Reading the interface between a nanobody and a deaminase

The target is a deaminase from an unclassified Armatimonadota bacterium, possibly one domain of it: MEFISPSASIPLSGAVKCGDLVFASGQVGFKPGTQEVVDGGVAAQTRAALENMKAVLEQSGASVDKVIKTTVFLTNVVEDFPVMNEVYAEFFGNHRPARSTVGVASLARADLVVEIECIAQV

The starting binder is a nanobody of 118 residues: EVQLVESGGGLVQPGGSLTLSCAASGFTFSPYGPAWYRQAPGKKRELVAGVSWGGTTWYMDSVKGRFTISRDNAKNSVYLQMNSLRAEDTAVYYCAATEVGSYGQPYWGQGTLVTVSS

Predicted structure:
Amino acid sequence: MEFISPSASIPLSGAVKCGDLVFASGQVGFKPGTQEVVDGGVAAQTRAALENMKAVLEQSGASVDKVIKTTVFLTNVVEDFPVMNEVYAEFFGNHRPARSTVGVASLARADLVVEIECIAQV
Amino acid sequence: EVQLVESGGGLVQPGGSLTLSCAASGFTFSPYGPAWYRQAPGKKRELVAGVSWGGTTWYMDSVKGRFTISRDNAKNSVYLQMNSLRAEDTAVYYCAATEVGSYGQPYWGQGTLVTVSS
């Protein structure tokens, strides 16, 4: 079992690789290299979260076309699903991982509206 | 022990160039970072540029086309190439790194001073 980019300050890793599977921690809509939320609401945050997820997968030796399961957390799922789904569809193209999309009361910061986690195969 | 060490600051004339470097030890840069920030006297610290592990970049508007962020994963280092420097770019520049996938506090370097004046 391999811990990809383990945190020294909180008990998590960017991903955990176990055999051929990569379990990627949830990603949110931060600007690259920062914990600053992108401007542009759920569309921009979904795009940033997916790009941040892609970066973790590549660090783990996986890739977007090897994603087998996603879970999408939205703070306003009924209102935001169509916009999130449009960005998600553009990002994955013809790839069709299994997916759950659920509403949650809040994410770790009040200005975050989407979080996406995944499982991928190396 | 986690450390970020910036270098490459100095005095330069308007229109000049500098390359800033940041080397990390004690950890590997996360997929989200690192990033460069700057703080001029009496001003708030501001994000200048960020780069992901896969090479996706972000720049503040006033530096687009003039500054280039890059990373060397083999050397666990990040660079900021600053061209066409202006007086308003005068600041202490900080390298920052965030642990992966977390809301934890970023690690900061001690900063390197860039002075742009005649």

The site consists mostly of target loops, around Ser5 to Ile10, Phe30 to Glu36 and Ala108, beside a helix carrying Ala55 and Gln59. The binder's CDR1 and CDR2 loops face the helix and target Lys31 to Gly33, while CDR3 reaches all three loop segments. Framework residues Tyr37 and Leu47 meet target Glu36. Numbering runs sequentially along each chain and follows no antibody scheme.

Every structure and every shift in binding here is a prediction, with nothing measured. Each variant is made from the working design, the best so far, and compared with it. All changes are in the binder.

P34M, in CDR1, is expected to give a stronger binder and is kept. Proline and methionine both merely graze target Gly33, so direct contact does not explain the gain. Nearby, binder Pro31 moves from target Ala55 and Val56 to Ser5, and binder Tyr32 loses its hydrogen bond to target Gln27. Removing a rigid proline may let the loop settle differently.

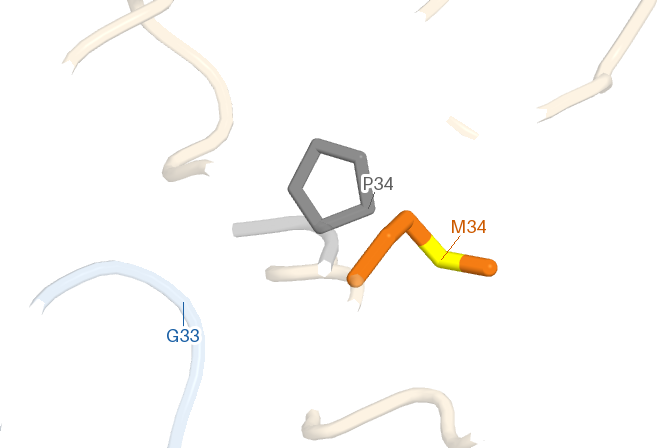
P34M beside target Gly33, with the old side chain in gray, the new one in orange and the target in blue. Dashes in these pictures mark polar contacts in a single prediction; the discussion ignores those that don't recur across predictions.

With P31S, predicted affinity is about the same, and the working design stays. Proline rests against target Ser5, whereas serine only brushes target Pro6. That proline contact appears to be worth little.

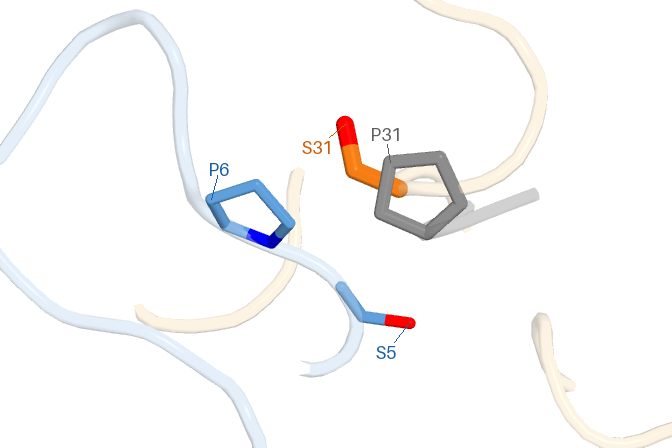
P31S with target Ser5 and Pro6.

The CDR2 pair V51I/W53Y scores level with the working design and is not kept. Either residue at 51 lies at the fringe of target Pro32 and Gly33. Tryptophan at 53 leans on target Gln59, while tyrosine finds no lasting partner, which suggests that the large ring is dispensable.

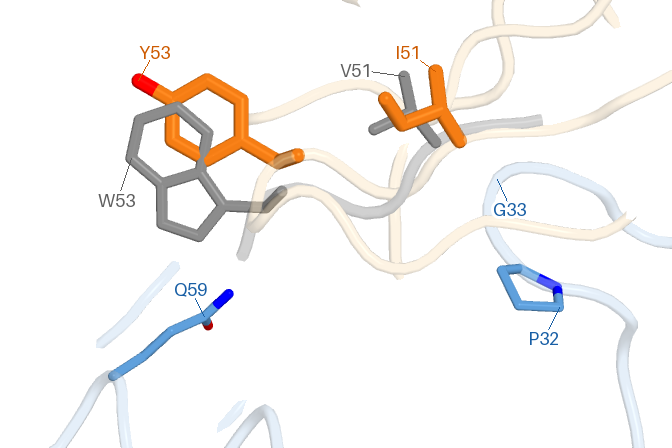
V51I/W53Y with target Pro32, Gly33 and Gln59.

In CDR3, T98S/S102M leaves predicted affinity essentially unchanged and is set aside. Serine at 98 meets target Thr34 and Gln35 as threonine does. Methionine at 102 trades target Ile10 for Ser7, Leu12 and Ser13, keeping the backbone hydrogen bond to Gln35. Binder Pro31 loses target Ser5 and binder Tyr103 loses target Phe30, so gains and losses may cancel.

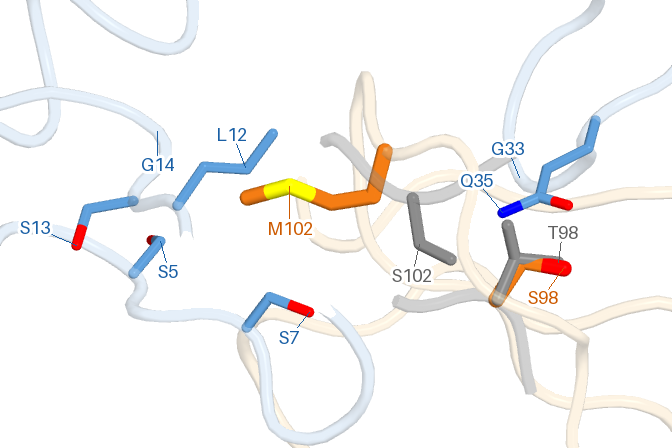
T98S/S102M with target residues including Ser7, Leu12, Ser13 and Gln35.

W58Y is expected to bind about as well as the working design, so tryptophan stays. Both rings lie against target Lys31 and Pro32, and tyrosine adds a hydrogen bond to the lysine. Such a bond can bring little net benefit, since both partners must give up bonds to water.

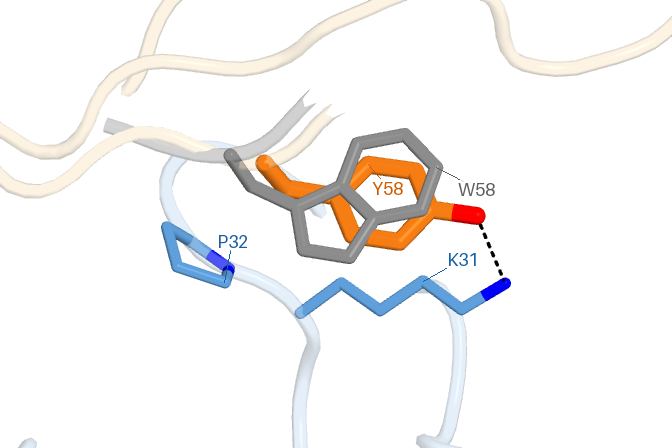
W58Y with target Lys31 and Pro32.

G33L/V51T scores far below the working design and is dropped. Binder Gly33 and Val51 make only glancing contact around target Gly33, and the variant cannot be placed reliably on the target, leaving no new contacts to read. Leucine may not fit where glycine sits, though the more polar threonine could also contribute.

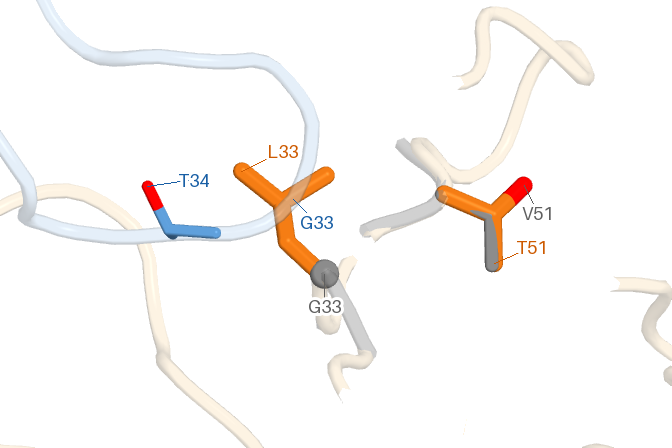
G33L/V51T laid onto the earlier design's pose, with target Gly33 and Thr34.

For G54P/W58L, predicted affinity is far lower, and neither change is kept. Binder Gly54 starts at the edge of target Gln59 and Trp58 covers target Lys31 and Pro32, but the variant has no dependable binding geometry. Proline restricts the CDR2 backbone and leucine removes a broad, flat surface. Either could be responsible.

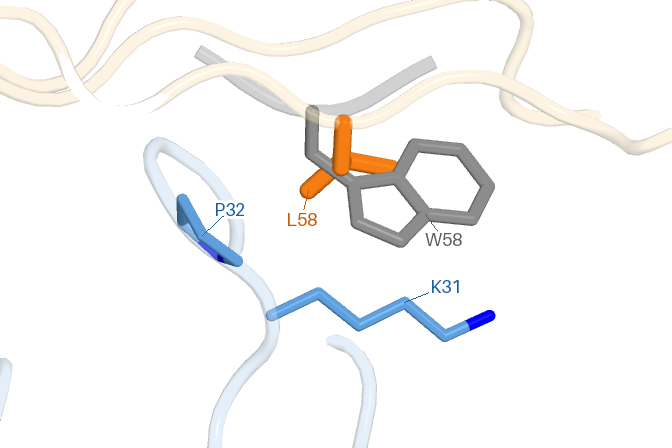
W58L with target Lys31 and Pro32.

W53T scores above the working design and joins P34M. Where tryptophan simply leans on target Gln59, threonine forms a hydrogen bond with it, and neighboring binder Ser52 now settles against target Pro32. A short hydroxyl side chain seems to suit the glutamine's amide. The tyrosine tried earlier also has a hydroxyl, but holds it much farther from the backbone.

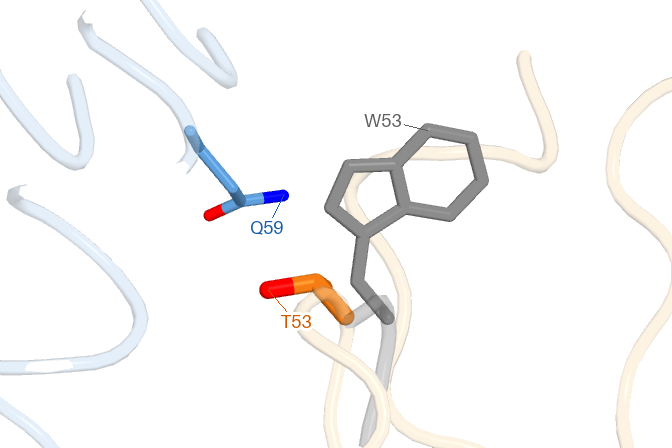
W53T with target Gln59.

W58Y/V100M makes no appreciable difference to predicted affinity and is not carried forward. Tyrosine again keeps the ring contacts and bonds to target Lys31. Position 100 remains peripheral, with valine skimming target Phe30 and Thr34 and methionine skimming Leu12. Binder Pro31 and Ser52 lose their respective contacts with target Ser5 and Pro32, at no evident net cost.

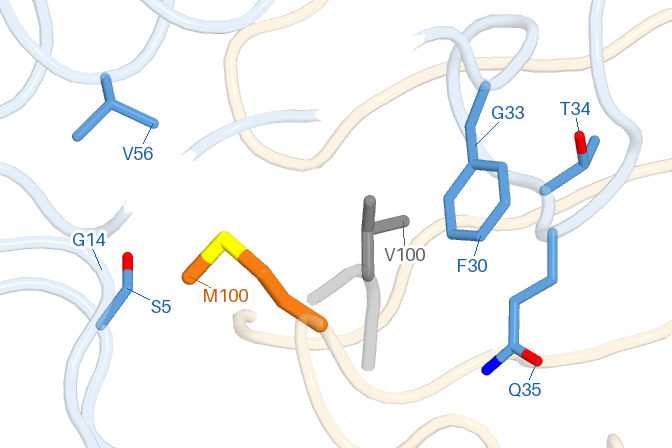
V100M with target residues including Phe30, Thr34 and Gln35.

The variant P31H/W58E is expected to be a weaker binder and is discarded. Histidine hydrogen-bonds to target Ser5 and reaches Gln59. Glutamate still touches target Lys31 and Pro32, but no salt bridge to the lysine appears, and binder Leu47 loses contact with that lysine. Loss of the aromatic ring is a plausible cause, although the pair does not isolate it.

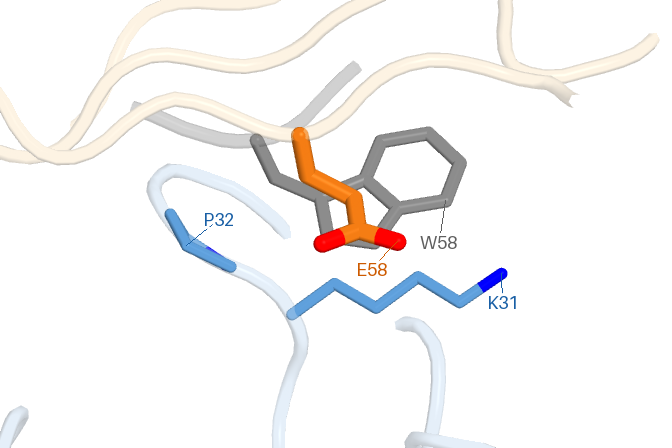
W58E with target Lys31 and Pro32.

Y103L lowers predicted affinity, so tyrosine is retained. Its ring sits among target Phe30, Ala108, Arg109 and Leu112, of which leucine reaches only Phe30 and Ala108. Binder Leu47 also loses target Lys31, and binder Glu99 fits less closely against target Ala8. Hydrophobic character alone seems insufficient at 103, where reach and shape probably matter too.

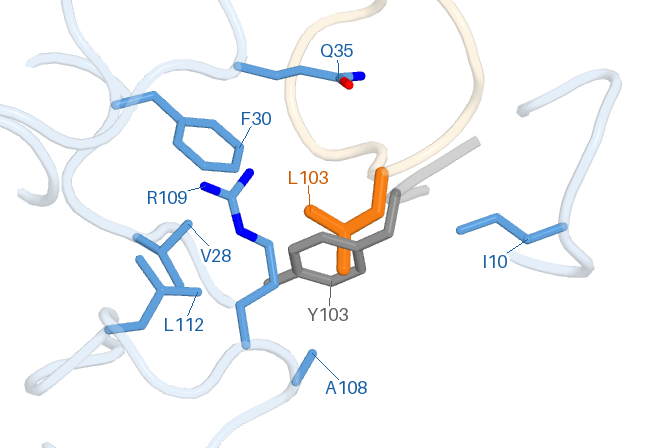
Y103L with target residues including Phe30, Ala108, Arg109 and Leu112.

V100W/Y103E scores below the working design and is left behind. Tryptophan at 100 finds target Leu12, Gly14, Ser25 and Gln27, where valine had little to hold. Glutamate at 103, however, leaves the tyrosine's largely nonpolar patch and only grazes target Ile10 and Gln35, while binder Ser102 loses its contact with that isoleucine. The added surface at 100 apparently fails to make up for the vacated patch.

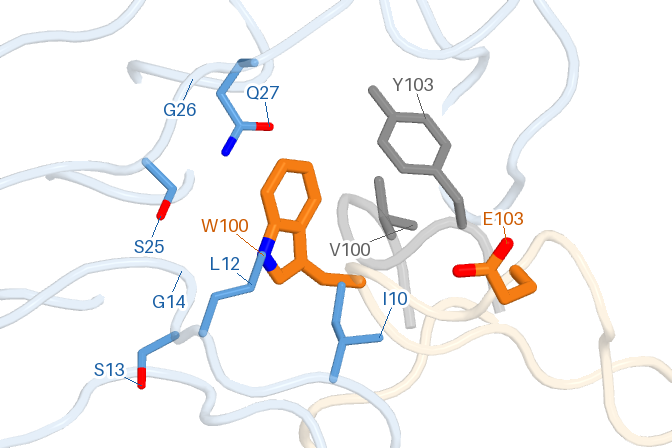
V100W/Y103E with target residues including Ile10, Leu12, Gly14, Ser25 and Gln27.

G50F is expected to be a far weaker binder, and glycine stays. Binder Gly50 lies just within reach of target Pro32 and Thr34, and with phenylalanine the modelled complex becomes too uncertain to interpret. This single change isolates the position. The likely reason is that a bulky ring has no room beneath the target loop.

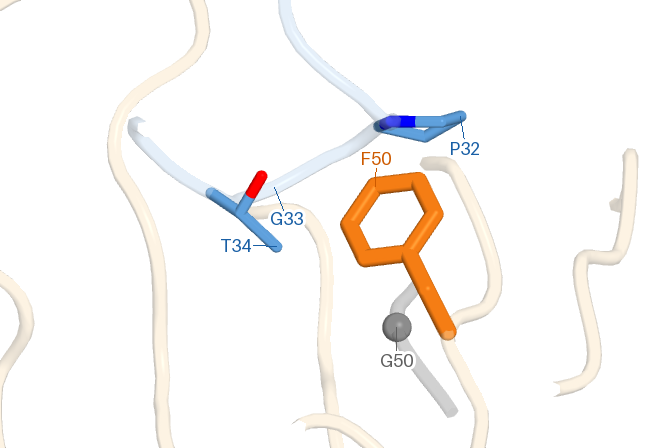
G50F with target Pro32, Gly33 and Thr34.

With G54V/P106T, predicted affinity is higher, and both changes enter the working design. Glycine at 54 hardly reaches target Gln59, whereas valine makes a nonpolar contact with Ala55 on the same helix. Proline at 106 has no stable partner, and threonine just brushes target Gln35. The backbone of binder Gln105 gains a hydrogen bond to target Ser9, while binder Glu99 loses its bond to that serine's backbone and binder Ser102 loses target Ile10. The benefit could come from the helix contact, a rearranged CDR3 or both.

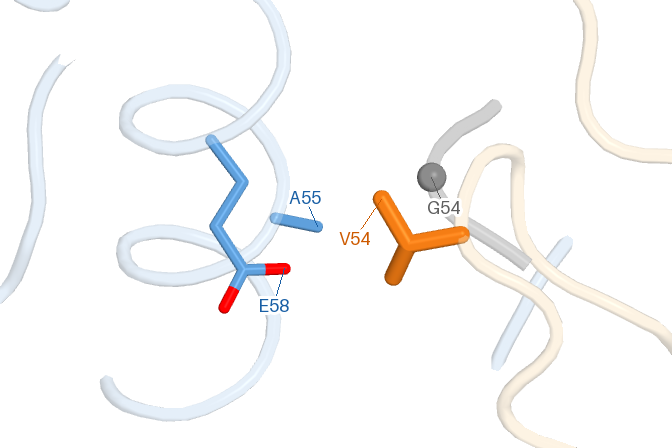
G54V with target Ala55 and Glu58.

G33A/S102P falls far below the working design in predicted affinity and is dropped. Binder Gly33 sits close to target Gly33, and binder Ser102 lightly touches target Leu12, Gly26, Phe30 and Gln35. No trustworthy placement emerges for the variant. Even a methyl group may crowd position 33, or proline may distort CDR3 at a position that tolerated methionine.

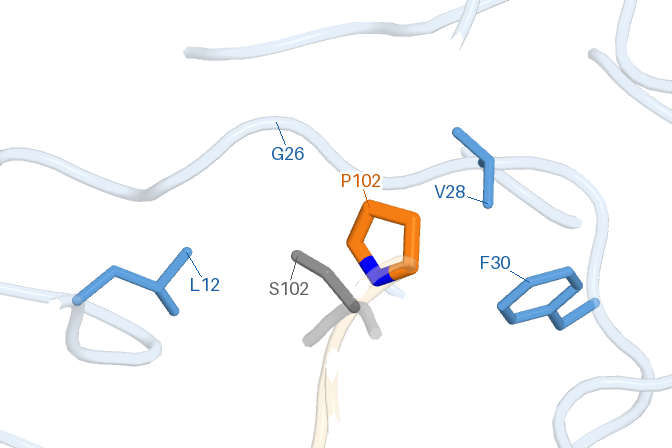
S102P with target Leu12, Gly26, Val28 and Phe30.

W58V/Y103F is expected to bind more weakly and is not kept. Valine still meets target Lys31 and Pro32, but binder Leu47 again loses the lysine. Phenylalanine keeps target Ala108 and gives up Leu112. The ring at 58, the hydroxyl at 103 or both may matter.

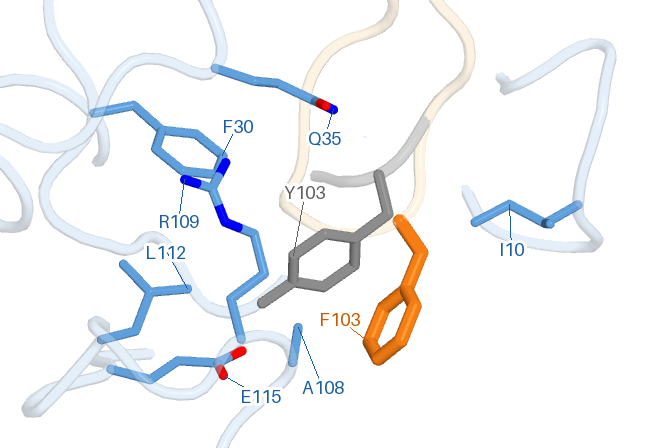
Y103F with target residues including Phe30, Ala108, Leu112 and Glu115.

P31N/S52G scores above the working design, and both changes are adopted. Proline at 31 by now only skims target Ser5 and Gln59, whereas asparagine sits against Ser5 and hydrogen-bonds to it. Position 52 stays marginal to target Pro32 and Gly33, and binder Thr98 gains contact with target Thr34. The new bond is a tempting explanation, but histidine also bonded to Ser5 in a variant that scored lower, and glycine at 52 may help by giving CDR2 room.

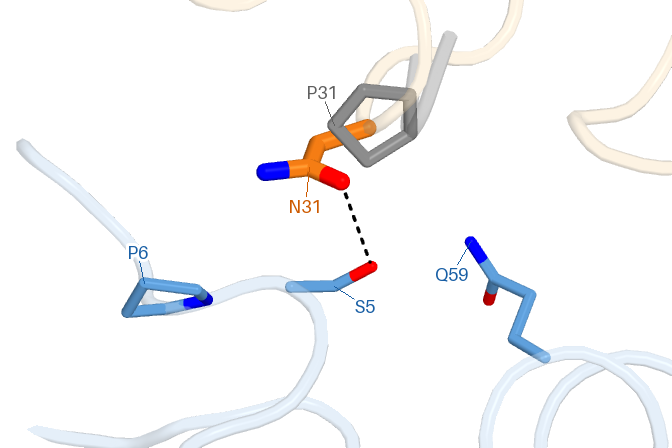
P31N with target Ser5, Pro6 and Gln59.

For G104L, predicted affinity is lower, so glycine remains. Leucine preserves the backbone hydrogen bond to target Gln35 and adds contact with Ser9 and Ile10. Its neighbors shift, however: binder Ser102 loses a hydrogen bond to the backbone of target Gly26, binder Gln105 loses its bond to target Ser9, and binder Tyr103 exchanges target Leu112 for Val28. The extra bulk seems to disturb the fit of CDR3.

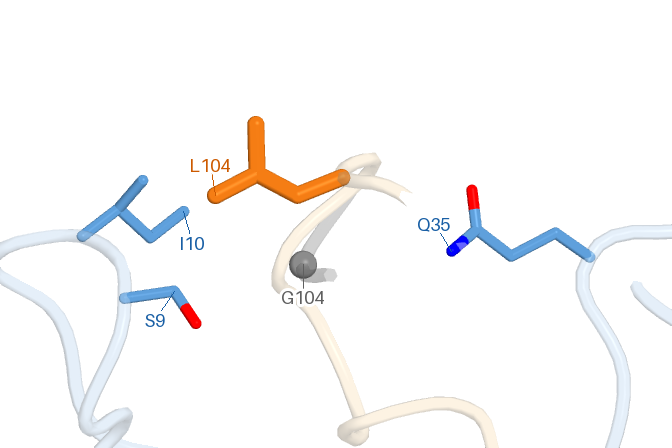
G104L with target Ser9, Ile10 and Gln35.

The best design of the series carries P31N/P34M/S52G/W53T/G54V/P106T and is expected to be a far stronger binder than the start: EVQLVESGGGLVQPGGSLTLSCAASGFTFSNYGMAWYRQAPGKKRELVAGVGTVGTTWYMDSVKGRFTISRDNAKNSVYLQMNSLRAEDTAVYYCAATEVGSYGQTYWGQGTLVTVSS

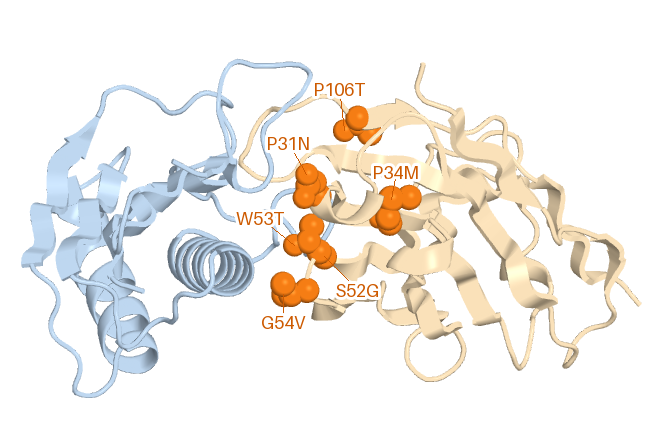
The whole final complex, with the target in pale blue, the binder in pale orange and the side chains that differ from the start as orange spheres.

Against this target, the predictions favor aromatic anchors surrounded by well-placed polar groups. Binder position 103 does best as tyrosine, which lies against target Phe30, Ala108 and Leu112 and hydrogen-bonds to Glu115. Position 58 accepts tryptophan or tyrosine over target Lys31 and Pro32. Every variant without a ring there scores lower, though each carries a second change.

The polar network links binder Glu99 to target Ser7, Ala8 and Ser9, binder Ser102 to target Gly26, and binder Tyr37 to target Glu36. The backbones of binder Gly104 and Gln105 bond to target Gln35 and Ser9 respectively, while binder Leu47, Thr56 and Thr98 line the target loop from Lys31 to Glu36. At the helix, the predictions favor a small hydrogen-bonding residue at 53 facing target Gln59, and in CDR1 they prefer methionine to proline at 34. Valine at 54 beside target Ala55 and asparagine at 31 beside target Ser5 are supported only together with their partners, Thr106 and Gly52.

The predictions argue against bulk at binder Gly50 and Gly104 and against leucine or glutamate at 103. On the less certain evidence of paired changes, they also discourage replacing binder Gly33 or putting proline at 54 or 102. Extra contacts seem to offer little when they displace the ones already holding the loops in place.